Q: The target is an HTH marR-type domain-containing protein from Gordonia.

Target sequence: MTADDDRRPAAWRLFIENSVRVQTAVDERLRASNDMTLSDYHVLLLLSEAPEHQMRMRSLADRMVFSASRLTYQIGALGKRGWVCREPVPGDGRGAFACLTDAGFDAFSAAARQHSRDVDELFFAGLTPDDGSALETVLTRLAAHLDSTHLDTPTSIPSEEQP

Starting binder: QSEEERFLERKKEFARRFLRKLKKLFPDSDGSSPFFGYFLSRIIDRAMKYIRKLIKYVEEKGDTKNLPFFQEILRELEELRRQ

Co-folded model of the target and the binder:
Amino acid sequence: MTADDDRRPAAWRLFIENSVRVQTAVDERLRASNDMTLSDYHVLLLLSEAPEHQMRMRSLADRMVFSASRLTYQIGALGKRGWVCREPVPGDGRGAFACLTDAGFDAFSAAARQHSRDVDELFFAGLTPDDGSALETVLTRLAAHLDSTHLDTPTSIPSEEQP
Amino acid sequence: QSEEERFLERKKEFARRFLRKLKKLFPDSDGSSPFFGYFLSRIIDRAMKYIRKLIKYVEEKGDTKNLPFFQEILRELEELRRQ
């Protein structure tokens, strides 16, 4: 394979630059329309997908790929908005749950509608269905590769599972 | 009131509230995007997975009182999923 035959370096530049452009644009739209950041949205999404809308703080930090302190700060900010609360883990004095409130679910649901329209406009409108299939194939392979390189991907058992 | 009864009552109350809120997301929302449909499907699929675990738990305990409640929740989630 010659240097001209391997398109991965060019694809890497396009991936990095355009992923930043899309994420930045989505973040600006969420701030303007729903008064939340993309990171706020992602926390609310993960909680909405969790059993009973709650996750251990450690598990949530792992899923966000955040340090514990960064997550603690963000949960505090979301708490001031009334969207998330912290609850102690029974029998674990060091642990806490992050819990999605009713107001948080409502804010998340409204943001999800707007976010979906923004993603349609900013990302899907520039692609064909065949492009979507190709992206899914490639990104699934990338995800599997990243999982095998010991990135901080959550492997913890959900709180409702028993030993 | 036993710990198991309190456990199941909390699950039932959450399920009622969640289903009510989820149904509000399905009112005729005009040109809803395909990505929003994907998002809803994902939320519903995860809820169904959790409810199926609760149904299995209740069946293994022989709890005929609570089983119909969770079965009805699952049925309603399946109906929403088909929309």

A: All structures and changes in binding described here are computed predictions, not laboratory measurements.

Q: The first variant is L25Q+K53E. Binder L25 rests on target S109 and makes a backbone hydrogen bond to R113, while binder K53 has no lasting contact. What happens?

A: Predicted affinity is essentially unchanged, so the parent sequence stays. Q25 keeps those contacts, reaches target F105 and hydrogen-bonds to D106. This position seems able to accept a polar side chain.

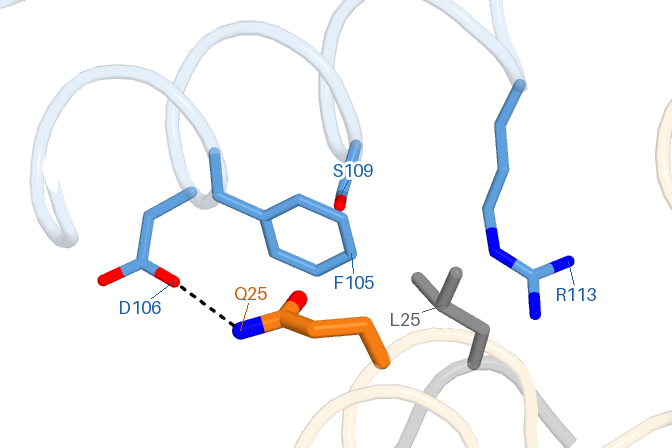
L25Q with target F105, D106, S109 and R113, showing the old side chain in gray, the new one in orange and target residues in blue. Each close-up shows one of several predicted models, with close polar atoms joined by dashes; a bond that most other predictions lack is treated as absent in the text.

Q: In R17S+F18I+K21L, binder R17 starts out in a salt bridge with target D102. F18 lies against H53 and F105, and K21 touches D102 and F105 and pairs with D106. How does it fare?

A: It is a poorer predicted binder and is dropped. The binder shifts: S17 hydrogen-bonds to target H53, I18 only grazes S48 and H53, and L21 meets F105 and F108. Lost charge pairing and lost aromatic packing could both contribute.

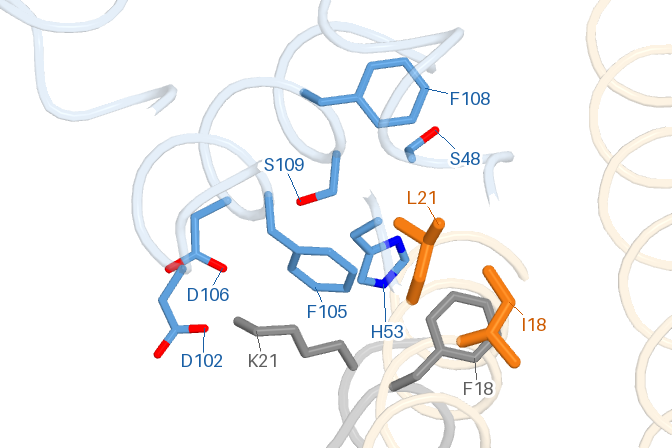
K21L and F18I with target S48, H53, D102, F105, D106 and F108.

Q: What about R17K+F35V? Binder R17 pairs with target D102, and F35 sits against S116, V119 and F124.

A: The modelled interface holds level, and the parent sequence remains. K17 preserves the salt bridge and V35 touches the same residues as before, suggesting that neither arginine at 17 nor a ring at 35 is essential.

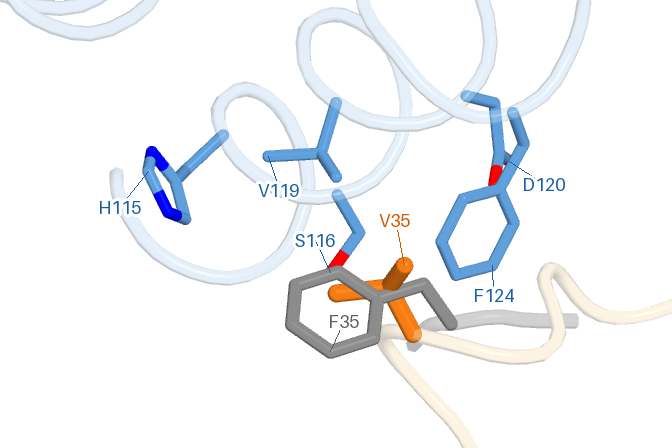
F35V with target H115, S116, V119, D120 and F124.

Q: Next is F36V+Y50Q. Binder F36 lies across target A112, R113 and S116, with a backbone hydrogen bond to S116. Y50 covers P51 and E52.

A: Predicted affinity falls sharply, and the variant is discarded. No reliable bound arrangement emerges, so new contacts cannot be read. Removing broad aromatic surfaces at separate sites may leave too little to seat the binder, though either substitution could be responsible.

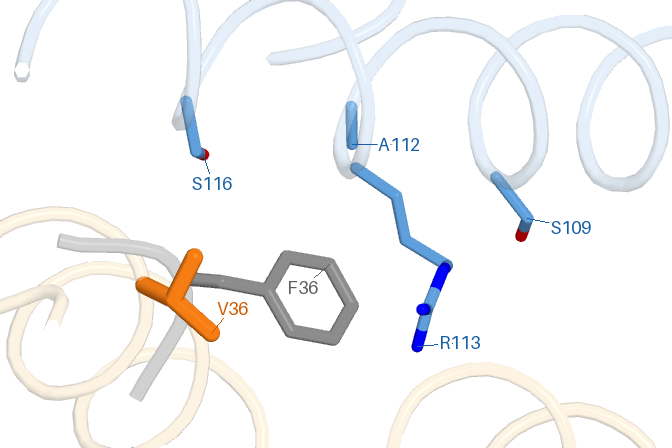
F36V with target S109, A112, R113 and S116.

Q: What does F35Y do alone, where the binder's phenylalanine meets target S116, V119 and F124?

A: The modelled interface improves, and this becomes the parent sequence. Y35 keeps the packing and gains a backbone hydrogen bond to target D120. Binder P34 reaches F124, while F36 loses its bond to S116. A hydroxyl may suit this partly polar patch, but the same rearrangement appears with L25Q+K53E without benefit, so the contacts do not fully explain the gain.

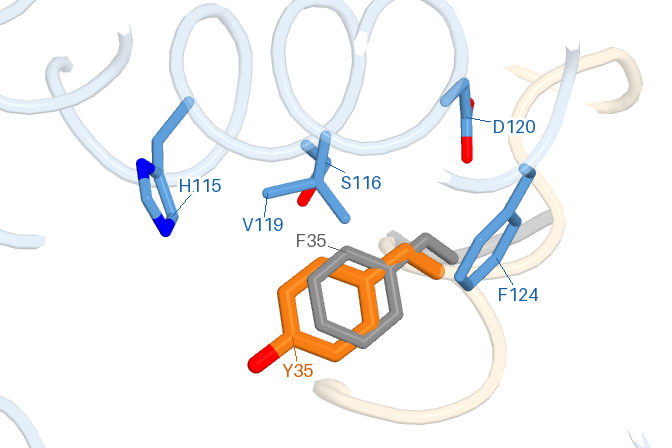
F35Y with target H115, S116, V119, D120 and F124.

Q: Then comes K11R+F39M. Binder K11 forms a salt bridge with target E52, and F39 nestles against L45, F108 and A112.

A: This variant is expected to be a stronger binder, and both substitutions carry forward. R11 and M39 retain their partners, and binder I43 now touches target F108. Flexible methionine may let the helix settle more closely on this nonpolar patch, though its effect cannot be separated from the arginine's.

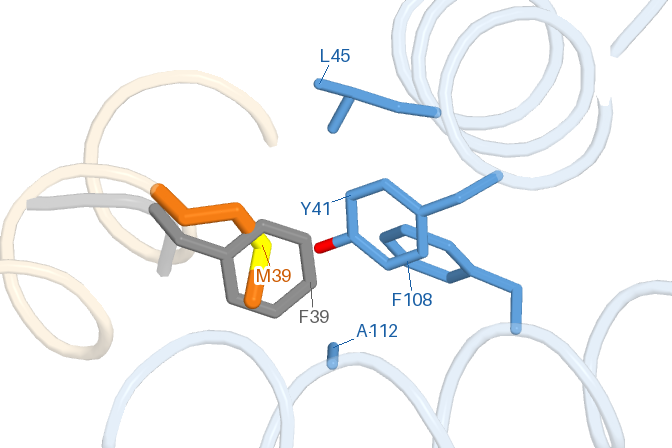
F39M with target Y41, L45, F108 and A112.

Q: How about F14D+F18L? Binder F14 leans on target E52 and H53, and F18 on H53 and F105.

A: The modelled interface deteriorates, so neither is kept. D14 puts a negative charge beside target E52, and L18 scarcely reaches P51 and H53. Binder K21 also trades its D106 salt bridge for one with D102. Charge repulsion and reduced packing are plausible causes.

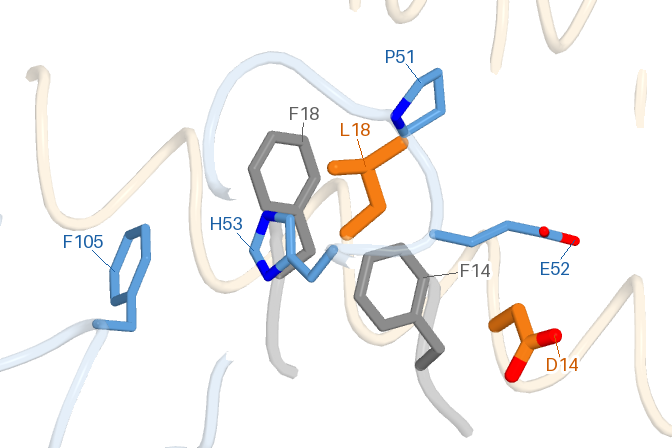
F18L and F14D with target P51, E52, H53 and F105.

Q: And F36Y alone, at the binder ring spanning target A112, R113 and S116?

A: Predicted affinity barely moves, and the parent sequence keeps F36. Tyrosine covers the same residues, so the ring probably does the work while the hydroxyl adds little.

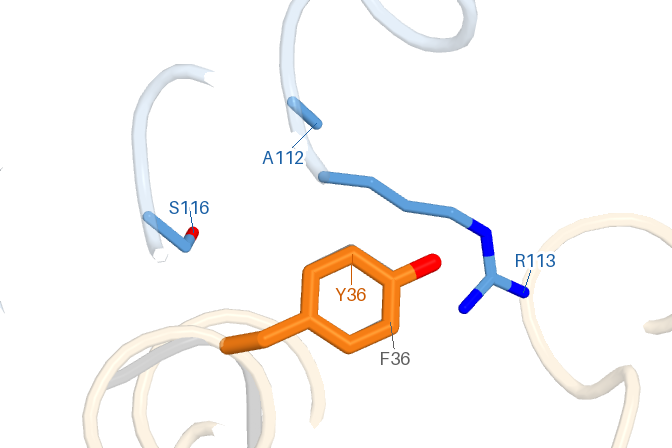
F36Y with target A112, R113 and S116.

Q: Consider K21Q+I43L+A47G. Binder K21 touches target D102 and F105 and pairs with D106. I43 touches F108, and A47 has no regular partner.

A: Predicted affinity rises, and all three join the parent sequence. L43 reaches target S48 and E49 as well as F108. Q21 retains only F105, G47 stays out of contact, and binder M39 leaves L45. Leucine's shape may fit better, but no substitution can be credited alone. The salt bridge from position 21 appears dispensable here.

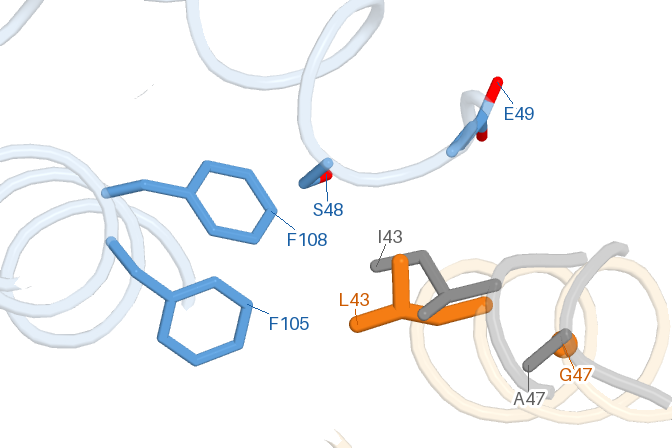
I43L and A47G with target S48, E49, F105 and F108.

Q: What follows from R11K+F36Y? Binder R11 now rests on target E52, and F36 on A112, R113 and S116.

A: It is neither a better nor a poorer predicted binder, so nothing carries forward. K11 forms a salt bridge with E52, and Y36 keeps the ring's contacts. Either basic residue seems adequate at 11.

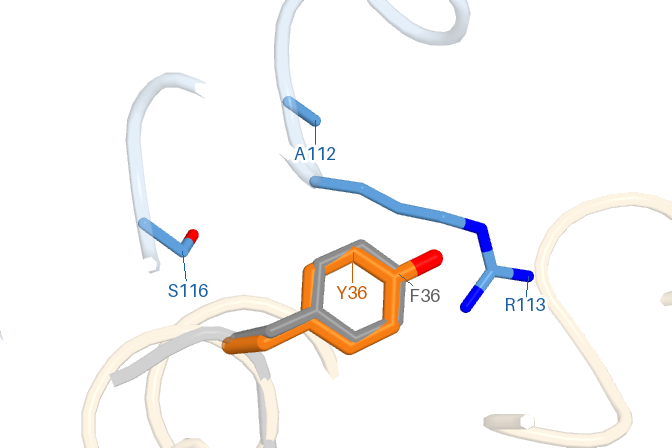
F36Y with target A112, R113 and S116.

Q: Now R11F+R17F+F26L. Binder R11 touches target E52, R17 pairs with D102, and F26 has no persistent target contact.

A: This is expected to be a much weaker binder and is set aside. F11 and F17 lie against the same acidic residues but cannot complement their charge. Binder R10 picks up a salt bridge to E52, while Y50 loses its hold there. Charge loss is a likely factor, although L26, still away from the target, might alter the binder's own packing.

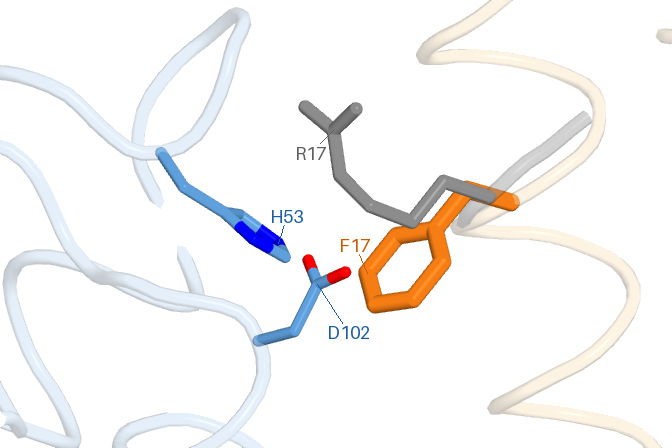
R17F with target H53 and D102.

Q: What of R11K+F36L+L43A? Binder R11 meets target E52, F36 spans A112, R113 and S116, and L43 contacts S48, E49 and F108.

A: The modelled interface deteriorates badly, and the parent sequence stands. L36 reaches only S116, A43 loses steady contact, and binder R46 replaces R42 in pairing with target E49. K11 bridges to E52 and is tolerated in R11K+F36Y, so the smaller side chains at 36 and 43 are the likelier causes.

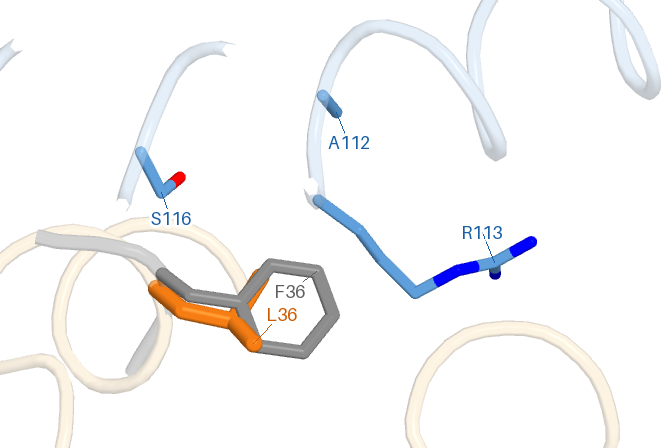
F36L with target A112, R113 and S116.

Q: In P34L+F36Y+L43G, binder P34 starts against target F124, F36 against A112, R113 and S116, and L43 against S48, E49 and F108. The result?

A: Predicted affinity falls steeply, with no dependable binding position, and the variant is dropped. Since Y36 is tolerated elsewhere, suspicion falls on the other two. Glycine removes the side chain at 43 and may loosen the helix, while replacing proline could reshape the helix's start.

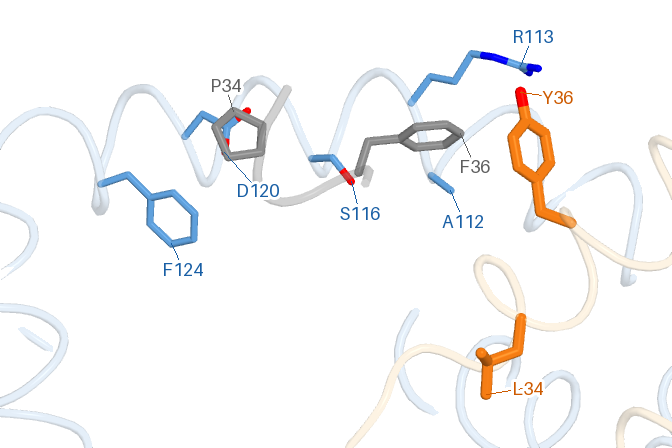
F36Y and P34L, laid onto the parent's pose, with target A112, R113, S116, D120 and F124.

Q: How does F18Q+Y35T compare? Binder F18 now touches only target H53. Y35 lies on S116, V119 and F124, with a backbone hydrogen bond to D120.

A: The variant is expected to bind about as well, leaving the parent sequence in place. Q18 just brushes H53. T35 gives up F124, as does binder P34, but adds another hydrogen bond to D120, and F36 regains its bond to S116. These bonds may offset the lost packing.

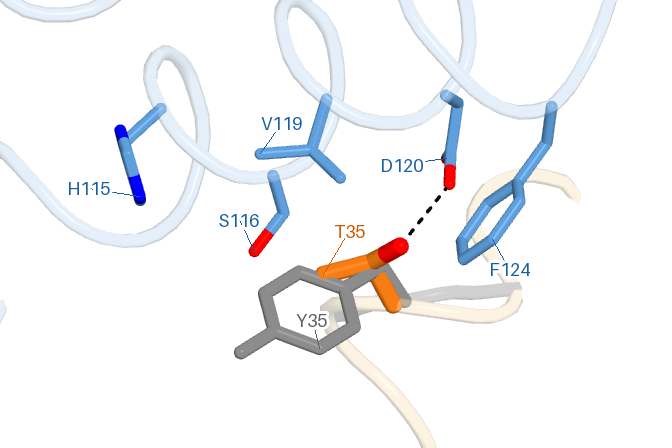
Y35T with target H115, S116, V119, D120 and F124.

Q: And F26R+Y35I? Binder F26 has no stable target contact, while Y35 meets target S116, V119 and F124 and bonds to D120.

A: The modelled interface is about as good, and neither substitution is adopted. R26 makes a backbone hydrogen bond to target R113. I35 keeps the packing but loses the D120 bond, again suggesting that position 35 is accommodating.

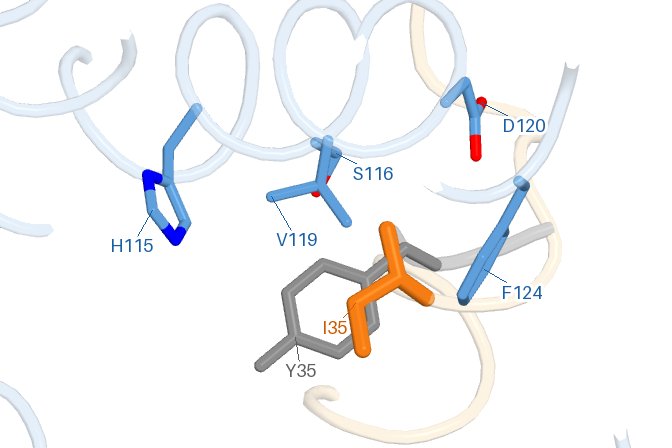
Y35I with target H115, S116, V119, D120 and F124.

Q: Which design is best overall?

A: The one carrying K11R+K21Q+F35Y+F39M+I43L+A47G. It is a far better predicted binder than the start, and its interface is modelled with confidence.

Final binder: QSEEERFLERRKEFARRFLRQLKKLFPDSDGSSPYFGYMLSRLIDRGMKYIRKLIKYVEEKGDTKNLPFFQEILRELEELRRQ

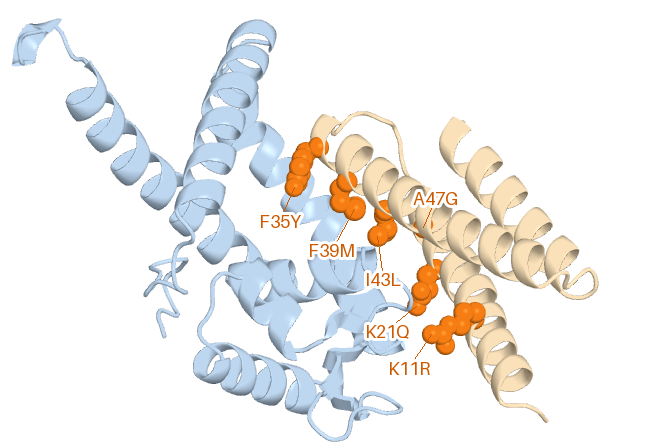
The final complex, with the target pale blue, the binder pale orange and side chains that differ from the start as orange spheres.

Q: What does this target want from a binder?

A: The predictions favor substantial packing from the binder's second helix: an aromatic ring at 36 across target A112, R113 and S116, and methionine at 39 with leucine at 43 against F108. Tyrosine at 35 is favored over phenylalanine beside V119, D120 and F124, although smaller residues are tolerated in combinations. The best design also keeps P34 on target F124, and F14 and Y50 around E52.

Positive side chains at binder 11 and 17 suit target E52 and D102, while binder 21 needs no charge and 18 can lose its ring. The predictions discourage shrinking 36 or 43, placing an acid at 14, or replacing the basic residues at 11 and 17 with nonpolar ones. Each warning comes from combined substitutions, so the cost of any one remains uncertain.